Client: Which surface does this nanobody cover on its target, a C-type lysozyme inhibitor domain-containing protein from Rubrivivax?

Target: MKRLVFFAPVAATACAAPTVDEIHALFACDDGRTLDVVFVPERELARLAWDGDTLELPQQRTGSGYAYSNGRVGLRGKGTELQLEIGRRVPVDCREVRRKPLAER

Starting binder: DVQLQESGGGSVQAGGSLTLSCTASGLGGGKNLMGWYRQAPGKERELIATILDNGDANYKDSVQGRFIITRDNTGDNTKSTVTLQMNRLKPEDTAVYYCNTQTVGFGGATWGQGTRVTVSS

Predicted structure:
Amino acid sequence: MKRLVFFAPVAATACAAPTVDEIHALFACDDGRTLDVVFVPERELARLAWDGDTLELPQQRTGSGYAYSNGRVGLRGKGTELQLEIGRRVPVDCREVRRKPLAER
Amino acid sequence: DVQLQESGGGSVQAGGSLTLSCTASGLGGGKNLMGWYRQAPGKERELIATILDNGDANYKDSVQGRFIITRDNTGDNTKSTVTLQMNRLKPEDTAVYYCNTQTVGFGGATWGQGTRVTVSS
Repeated sequence: MKRLVFFAPVAATACAAPTVDEIHALFACDDGRTLDVVFVPERELARLAWDGDTLELPQQRTGSGYAYSNGRVGLRGKGTELQLEIGRRVPVDCREVRRKPLAER
Repeated sequence: DVQLQESGGGSVQAGGSLTLSCTASGLGGGKNLMGWYRQAPGKERELIATILDNGDANYKDSVQGRFIITRDNTGDNTKSTVTLQMNRLKPEDTAVYYCNTQTVGFGGATWGQGTRVTVSS
């Protein structure tokens, strides 16, 4: 009397990667800086590359366009144009030079 | 060290053309954005055109259709030449023109010395 036990390995094949819609945008500013921004609409935030770090900027209410700020650094824009706001300084005008959804990454 | 050299500035009558050139050397081989800026007398410096290392260009509305930015890189991306063809020049285009380069995602930028463009009416 022989028992054959089949342990088929579970083929863990279709673990779909989580998809989060992120919009990667690059802006060039009048003061010569480049802003590397990732908008994450589902999380109501933007991530801004800043001197080797990343700032998280919560979405703010606005009448038109968009606004993101952590209270010190802010992005306020509409269409392809935005203003970079740093503290109480005069806002810096910036223009989008690239926009790319990152859905496949 | 990154070095930038602008050339091609000068005086021209309204309706004329000029070609500015910017040669960048000592680039680190990463992605860079190169751009042309200008500063008119008594005004703030403004960005007028950009070009990525892959050749994608962007223009401020005031120069769109009149100015053409192009870029030629060495195969290892350590040297680039960026050209700004300026057509149908207006007196309002009178400014010092600056070339700029930055590595994408970092705050540091390298500026040229500037080249003066004068457009007479």

Consultant: Mostly strands and their adjoining loops. All structures and binding outcomes here are computed predictions, not measurements. Numbering is sequential along each chain, with no antibody scheme.

Client: Binder K31, in CDR1, sits near target R98. True or false: K31E would cost some binding.

Consultant: False; a large gain is predicted. E31 forms a salt bridge with R98, so attraction probably replaces repulsion. This candidate becomes the incumbent, the best design so far and the base for further replacements.

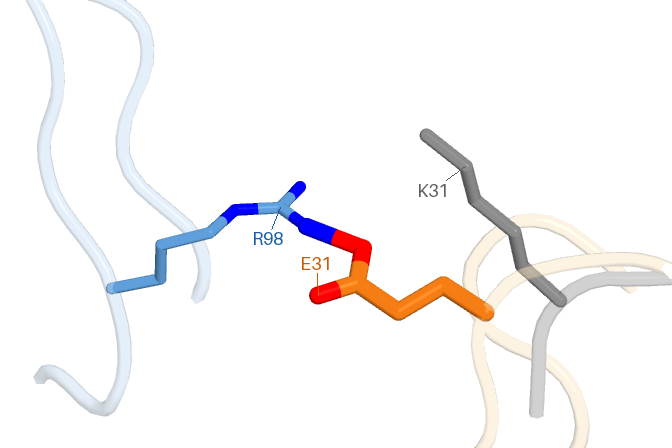
K31E beside target R98, with the old side chain gray, the new orange and the target blue. Only one of the repeated predictions is pictured each time, with dashes for its possible hydrogen bonds; the text follows the consensus of the predictions, so the two can differ.

Client: Binder T50 in CDR2 rests against target V97, and V104 in CDR3 against target L26. Does T50V with V104W hurt binding?

Consultant: Yes, predicted binding falls sharply. V50 keeps its contact, but W104 leaves L26 and only grazes target D36. Tryptophan may be too bulky, though neither replacement is isolated.

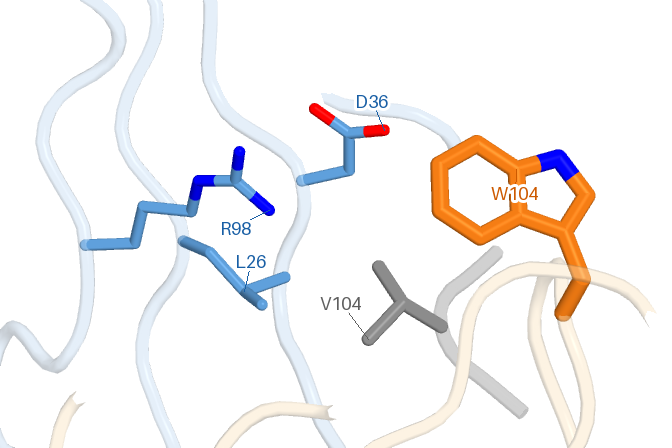
V104W with target L26, D36 and R98.

Client: Binder F106, in CDR3, has no steady contact. Is F106W expected to increase affinity?

Consultant: No; essentially no change is expected. W106 also finds no lasting partner, which probably explains it. The incumbent stays.

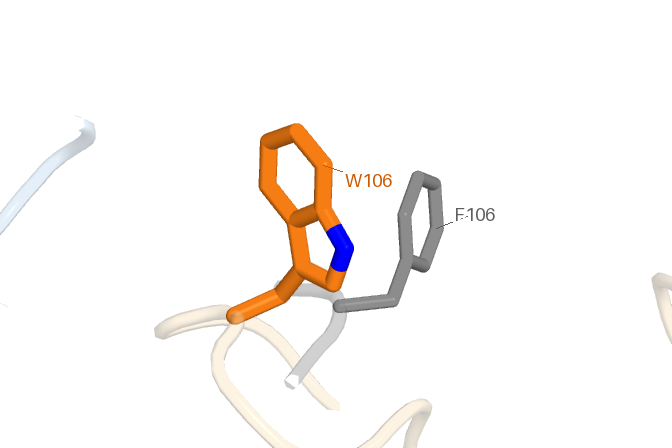
F106W, with no target residue close enough to draw.

Client: Binder L33 in CDR1 brushes target A28, T34 and V97, while L52 in CDR2 leans on target R98. Characterise the outcome of L33F with L52I.

Consultant: Severely impaired binding is predicted. The candidate has no reliable placement, so contacts cannot explain the loss.

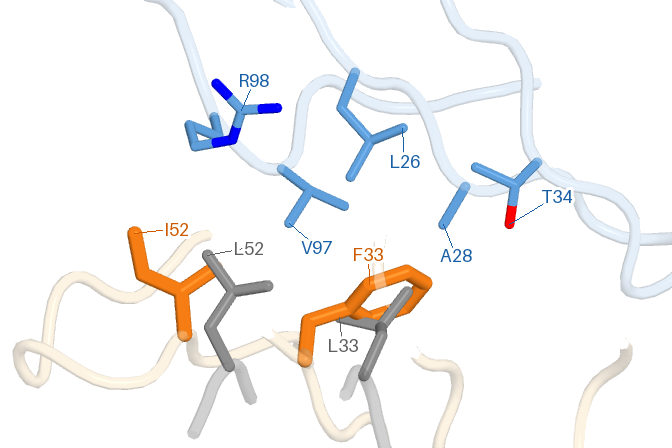
L33F and L52I with target L26, A28, T34, V97 and R98.

Client: Take those same leucines, plus binder V104 on target L26. True or false: L33I, L52S and V104L together would cost binding.

Consultant: True, a large loss is predicted. The bound arrangement is uncertain, and no single replacement can be blamed.

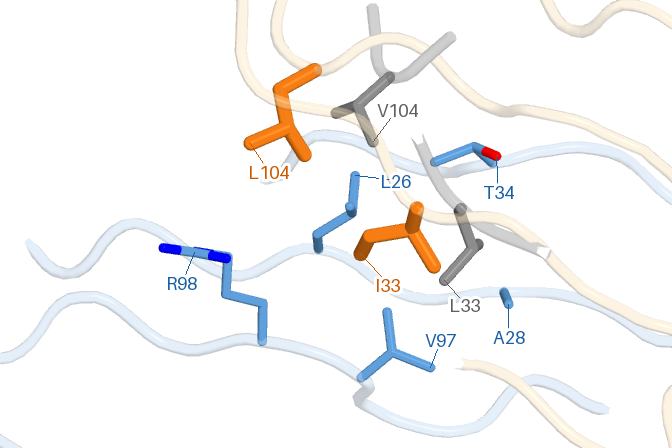
L33I and V104L with target L26, A28, T34, V97 and R98.

Client: Does L52D alone, replacing the leucine against target R98, hurt binding?

Consultant: Yes, modelled binding weakens. D52 hardly reaches R98. Its opposite charge apparently fails to compensate for losing leucine's packing.

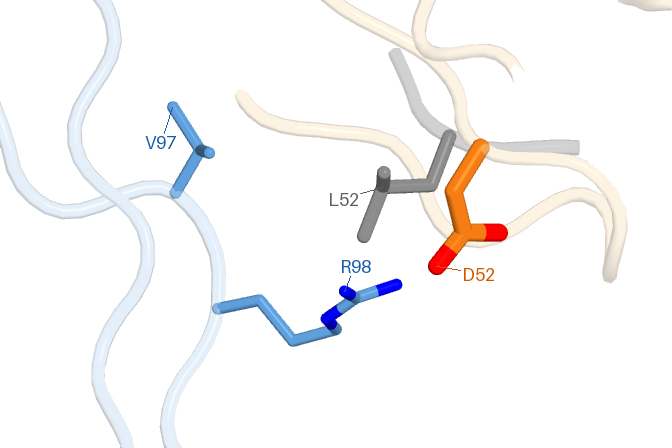
L52D with target V97 and R98.

Client: Binder L33 only skims target A28, T34 and V97. Is L33Y expected to increase affinity?

Consultant: No; a large decrease is expected, with no dependable pose. A lightly touching residue may still have little room to grow.

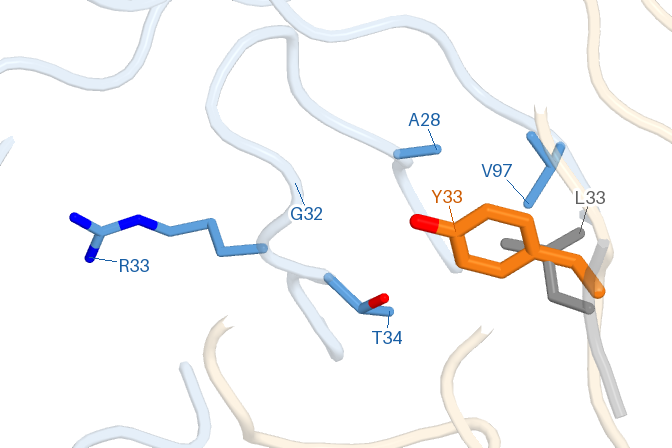
L33Y with target A28, G32, R33, T34 and V97.

Client: Binder E31 pairs with target R98. Binder T50 and N58 touch target V97, and N58 hydrogen-bonds to its backbone. How would you characterise E31Q, T50W and N58Y together?

Consultant: Greatly impaired in the prediction, with no settled complex. Losing the charge or crowding V97 could each contribute.

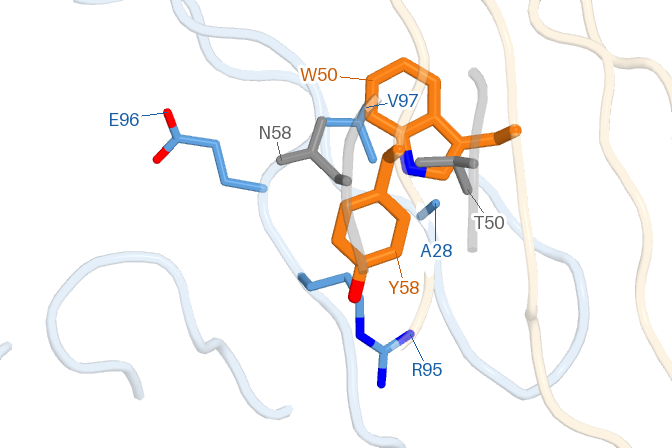
T50W and N58Y with target A28, R95, E96 and V97.

Client: True or false: L33W, at the leucine brushing target A28, T34 and V97, would cost binding.

Consultant: True, much predicted binding is lost, and the binder cannot be placed with confidence. Like tyrosine, tryptophan suggests that large rings fit poorly here.

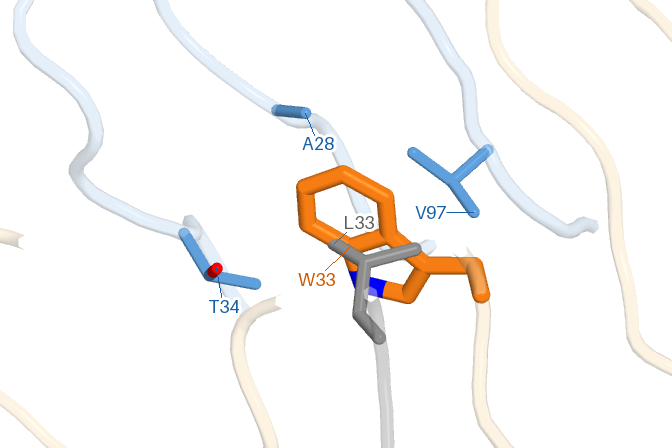
L33W with target A28, T34 and V97.

Client: Alongside that leucine, binder T50 and L52 meet target V97 and R98 respectively. Does combining L33Y, T50E and L52M hurt binding?

Consultant: Yes, heavily in the prediction, leaving no trustworthy pose. L33Y is damaging alone, so this says little about its companions.

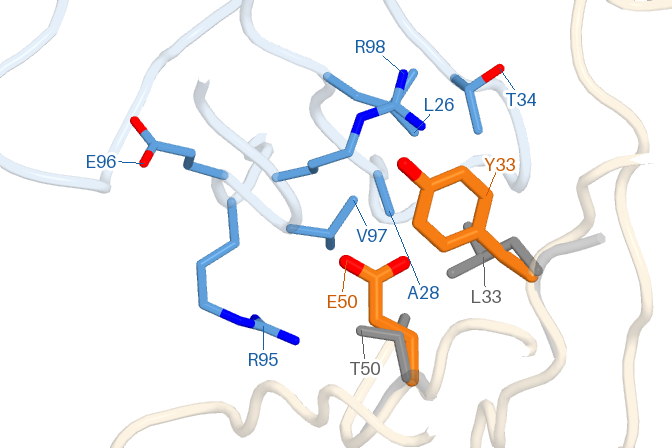
L33Y and T50E, overlaid on the incumbent's pose, with target L26, A28, T34, R95, E96, V97 and R98.

Client: Binder Q102, in CDR3, hydrogen-bonds to target G32's backbone and touches target T34. Binder D53 and T103 lack steady contacts. Are D53R, Q102N and T103I together expected to increase affinity?

Consultant: No; a steep decrease is expected. The structure is too uncertain to show why.

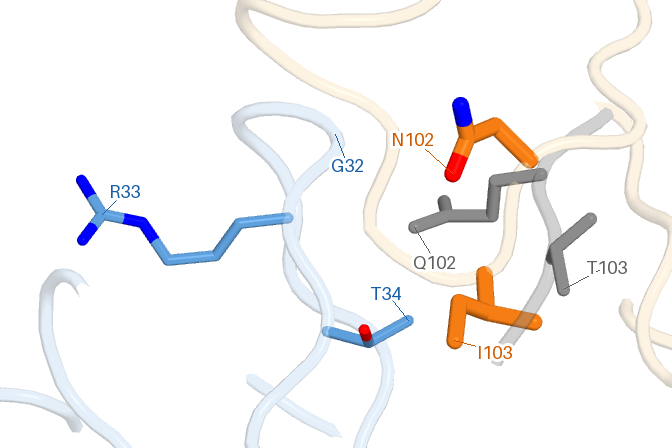
Q102N and T103I, overlaid on the incumbent's pose, with target G32, R33 and T34.

Client: Binder N54, in CDR2, has no steady partner, while Q102 meets target G32 and T34. Characterise N54D with Q102N.

Consultant: Improved binding is predicted, making this the incumbent. Binder D54 and the unchanged D56 both form salt bridges with target R98. N102 hydrogen-bonds to the target's G32 and T34 backbones and T34 side chain, and lies against its R33. Both charge pairing and hydrogen bonding may help, but their shares are unresolved.

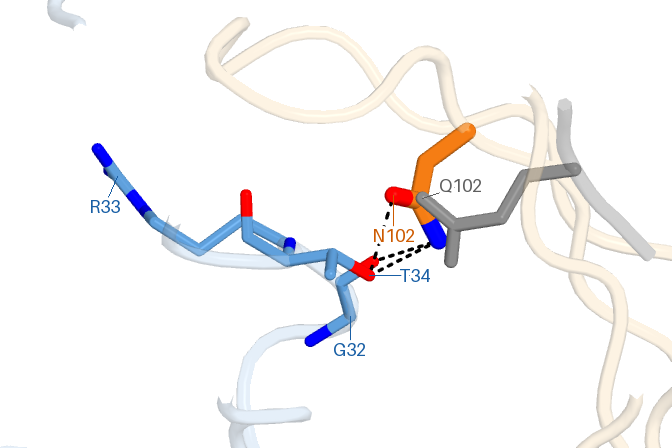
Q102N with target G32, R33 and T34.

Client: Binder D56 now pairs with target R98, F106 touches target D51 and G52, and binder G107's backbone bonds to D51. True or false: D56E, F106Y and G107T together would cost binding.

Consultant: False; predicted binding improves, and all three carry forward. E56 and Y106 retain the existing contacts. T107 keeps the backbone bond, adds another hydrogen bond to target D51, and nestles against target R33, W50 and D51. That makes threonine a plausible contributor, though it is not isolated.

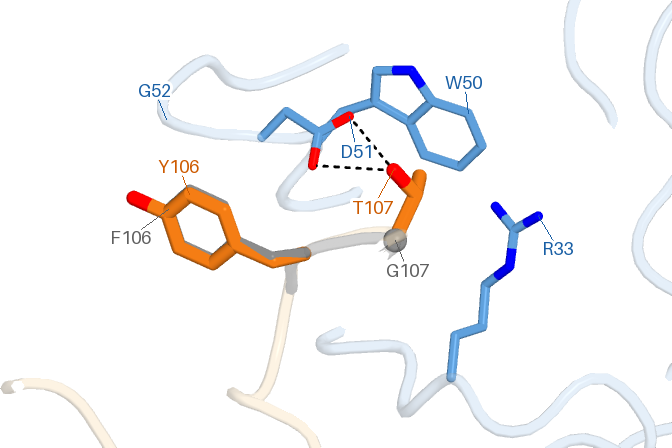
F106Y and G107T with target R33, W50, D51 and G52.

Client: Binder E31 bridges to target R98, and L52 now touches target L26 as well as R98. Does E31Q with L52E hurt binding?

Consultant: Yes, a large loss is computed. Q31 loses steady contact, E52 keeps only R98, and binder E56 loses its salt bridge. Where the negative charge sits seems to matter.

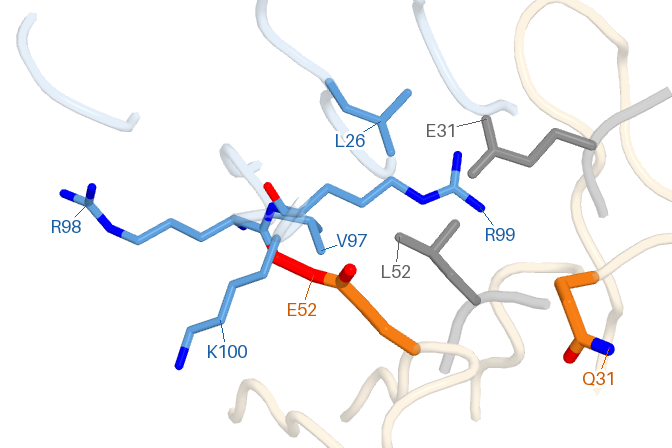
L52E and E31Q with target L26, V97, R98, R99 and K100.

Client: Binder T50 contacts target V97, and A109 in CDR3 contacts target G32. Is T50D with A109G expected to increase affinity?

Consultant: No; a large decrease is expected. D50 gains a salt bridge with target R95, but both original contacts disappear. The lost packing may outweigh the new pair.

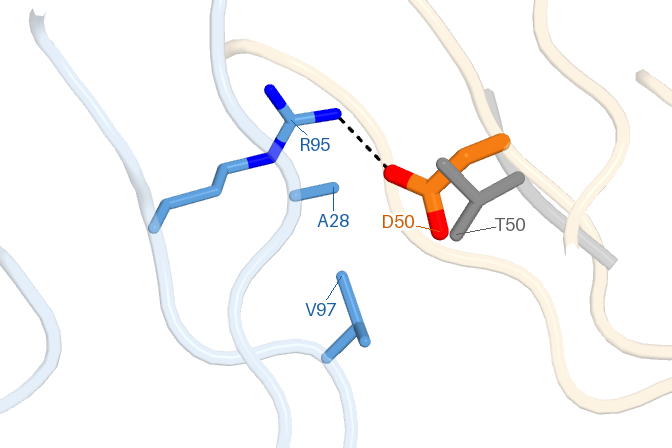
T50D with target A28, R95 and V97.

Client: Binder L33 grazes target T34 and V97, L52 covers target L26 and R98, and binder E56 pairs with R98. Characterise L33I, L52D and E56D together.

Consultant: Strongly impaired binding is predicted. I33 touches only lightly. D52 bridges to R98 but leaves L26, while binder D54 and D56 lose their bridges. The acids may compete for one arginine.

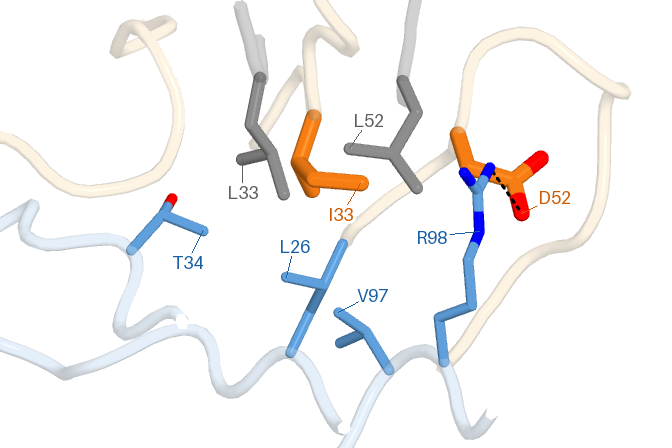
L52D and L33I with target L26, T34, V97 and R98.

Client: Binder N102 bonds to target G32 and T34, and binder Y106 rests on target D51 and G52. True or false: reverting with N102Q and Y106F would cost binding.

Consultant: True, a large loss is predicted. F106 keeps its contacts, but Q102 lacks the G32 bond, and binder D54 and E56 lose their salt bridges. The longer amide may shift the binder, though the missing tyrosine hydroxyl could also matter.

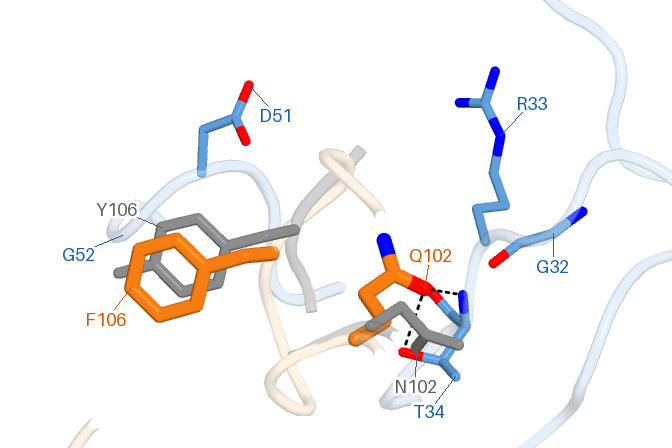
N102Q and Y106F with target G32, R33, T34, D51 and G52.

Client: Binder L33 skims target T34 and V97, and binder E56 bridges to target R98. Does L33Y with E56D hurt binding?

Consultant: Yes, modelled binding drops steeply. Y33 presses against target A28, T34 and V97 and hydrogen-bonds to T34. However, D56 disengages, binder Y37 loses its bond to target C29, and binder N58 leaves V97. The ring may gain contacts at its neighbours' expense.

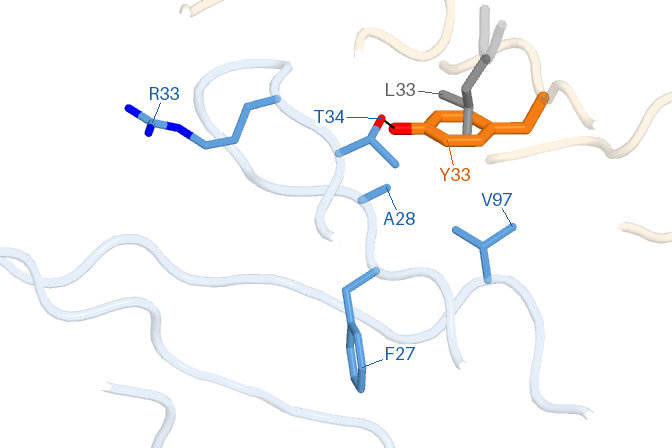
L33Y with target F27, A28, R33, T34 and V97.

Client: Binder E31 pairs with target R98, and Y106 lies on target D51 and G52. Is E31I with Y106F expected to increase affinity?

Consultant: No; a large decrease is expected. I31 has no stable partner, and F106 moves onto target R33 and W50. The lost salt bridge is a likely cause, though the effects are entangled.

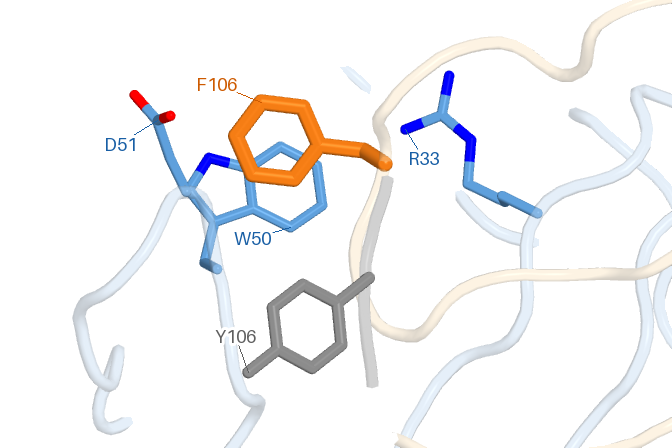
Y106F, with the old binder overlaid on the new pose, beside target R33, W50 and D51.

Client: Which candidate is best overall?

Consultant: The incumbent carrying K31E, N54D, D56E, Q102N, F106Y and G107T. Its interface is confidently modelled, and its predicted binding is far better than the starting design's.

Final binder: DVQLQESGGGSVQAGGSLTLSCTASGLGGGENLMGWYRQAPGKERELIATILDDGEANYKDSVQGRFIITRDNTGDNTKSTVTLQMNRLKPEDTAVYYCNTNTVGYTGATWGQGTRVTVSS

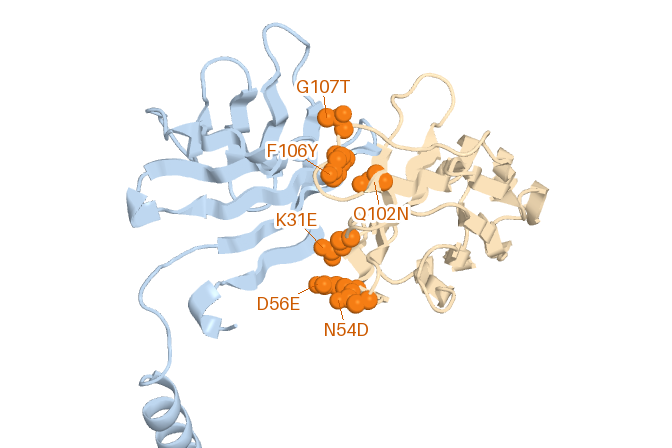
The final complex, with the target pale blue, the binder pale orange and side chains differing from the start as orange spheres.

Client: What does this target want from a binder?

Consultant: The predictions favor acids around target R98: most clearly binder E31, with D54 and E56 supported only in combinations. They favor leucine at binder position 52, against target L26 and R98, and retaining the modest side chains of binder T50 on target V97 and binder V104 on target L26.

In CDR3, the favored combination has the short amide N102 bonding to target G32 and T34, with the binder's aromatic Y106 and small, polar T107 at target D51. The binder's framework Y37 also bonds to target C29's backbone.

The predictions argue against large rings at binder position 33 and aspartate at 52. Less directly, they discourage removing the charge at 31, enlarging 104, or trading established packing for an extra salt bridge.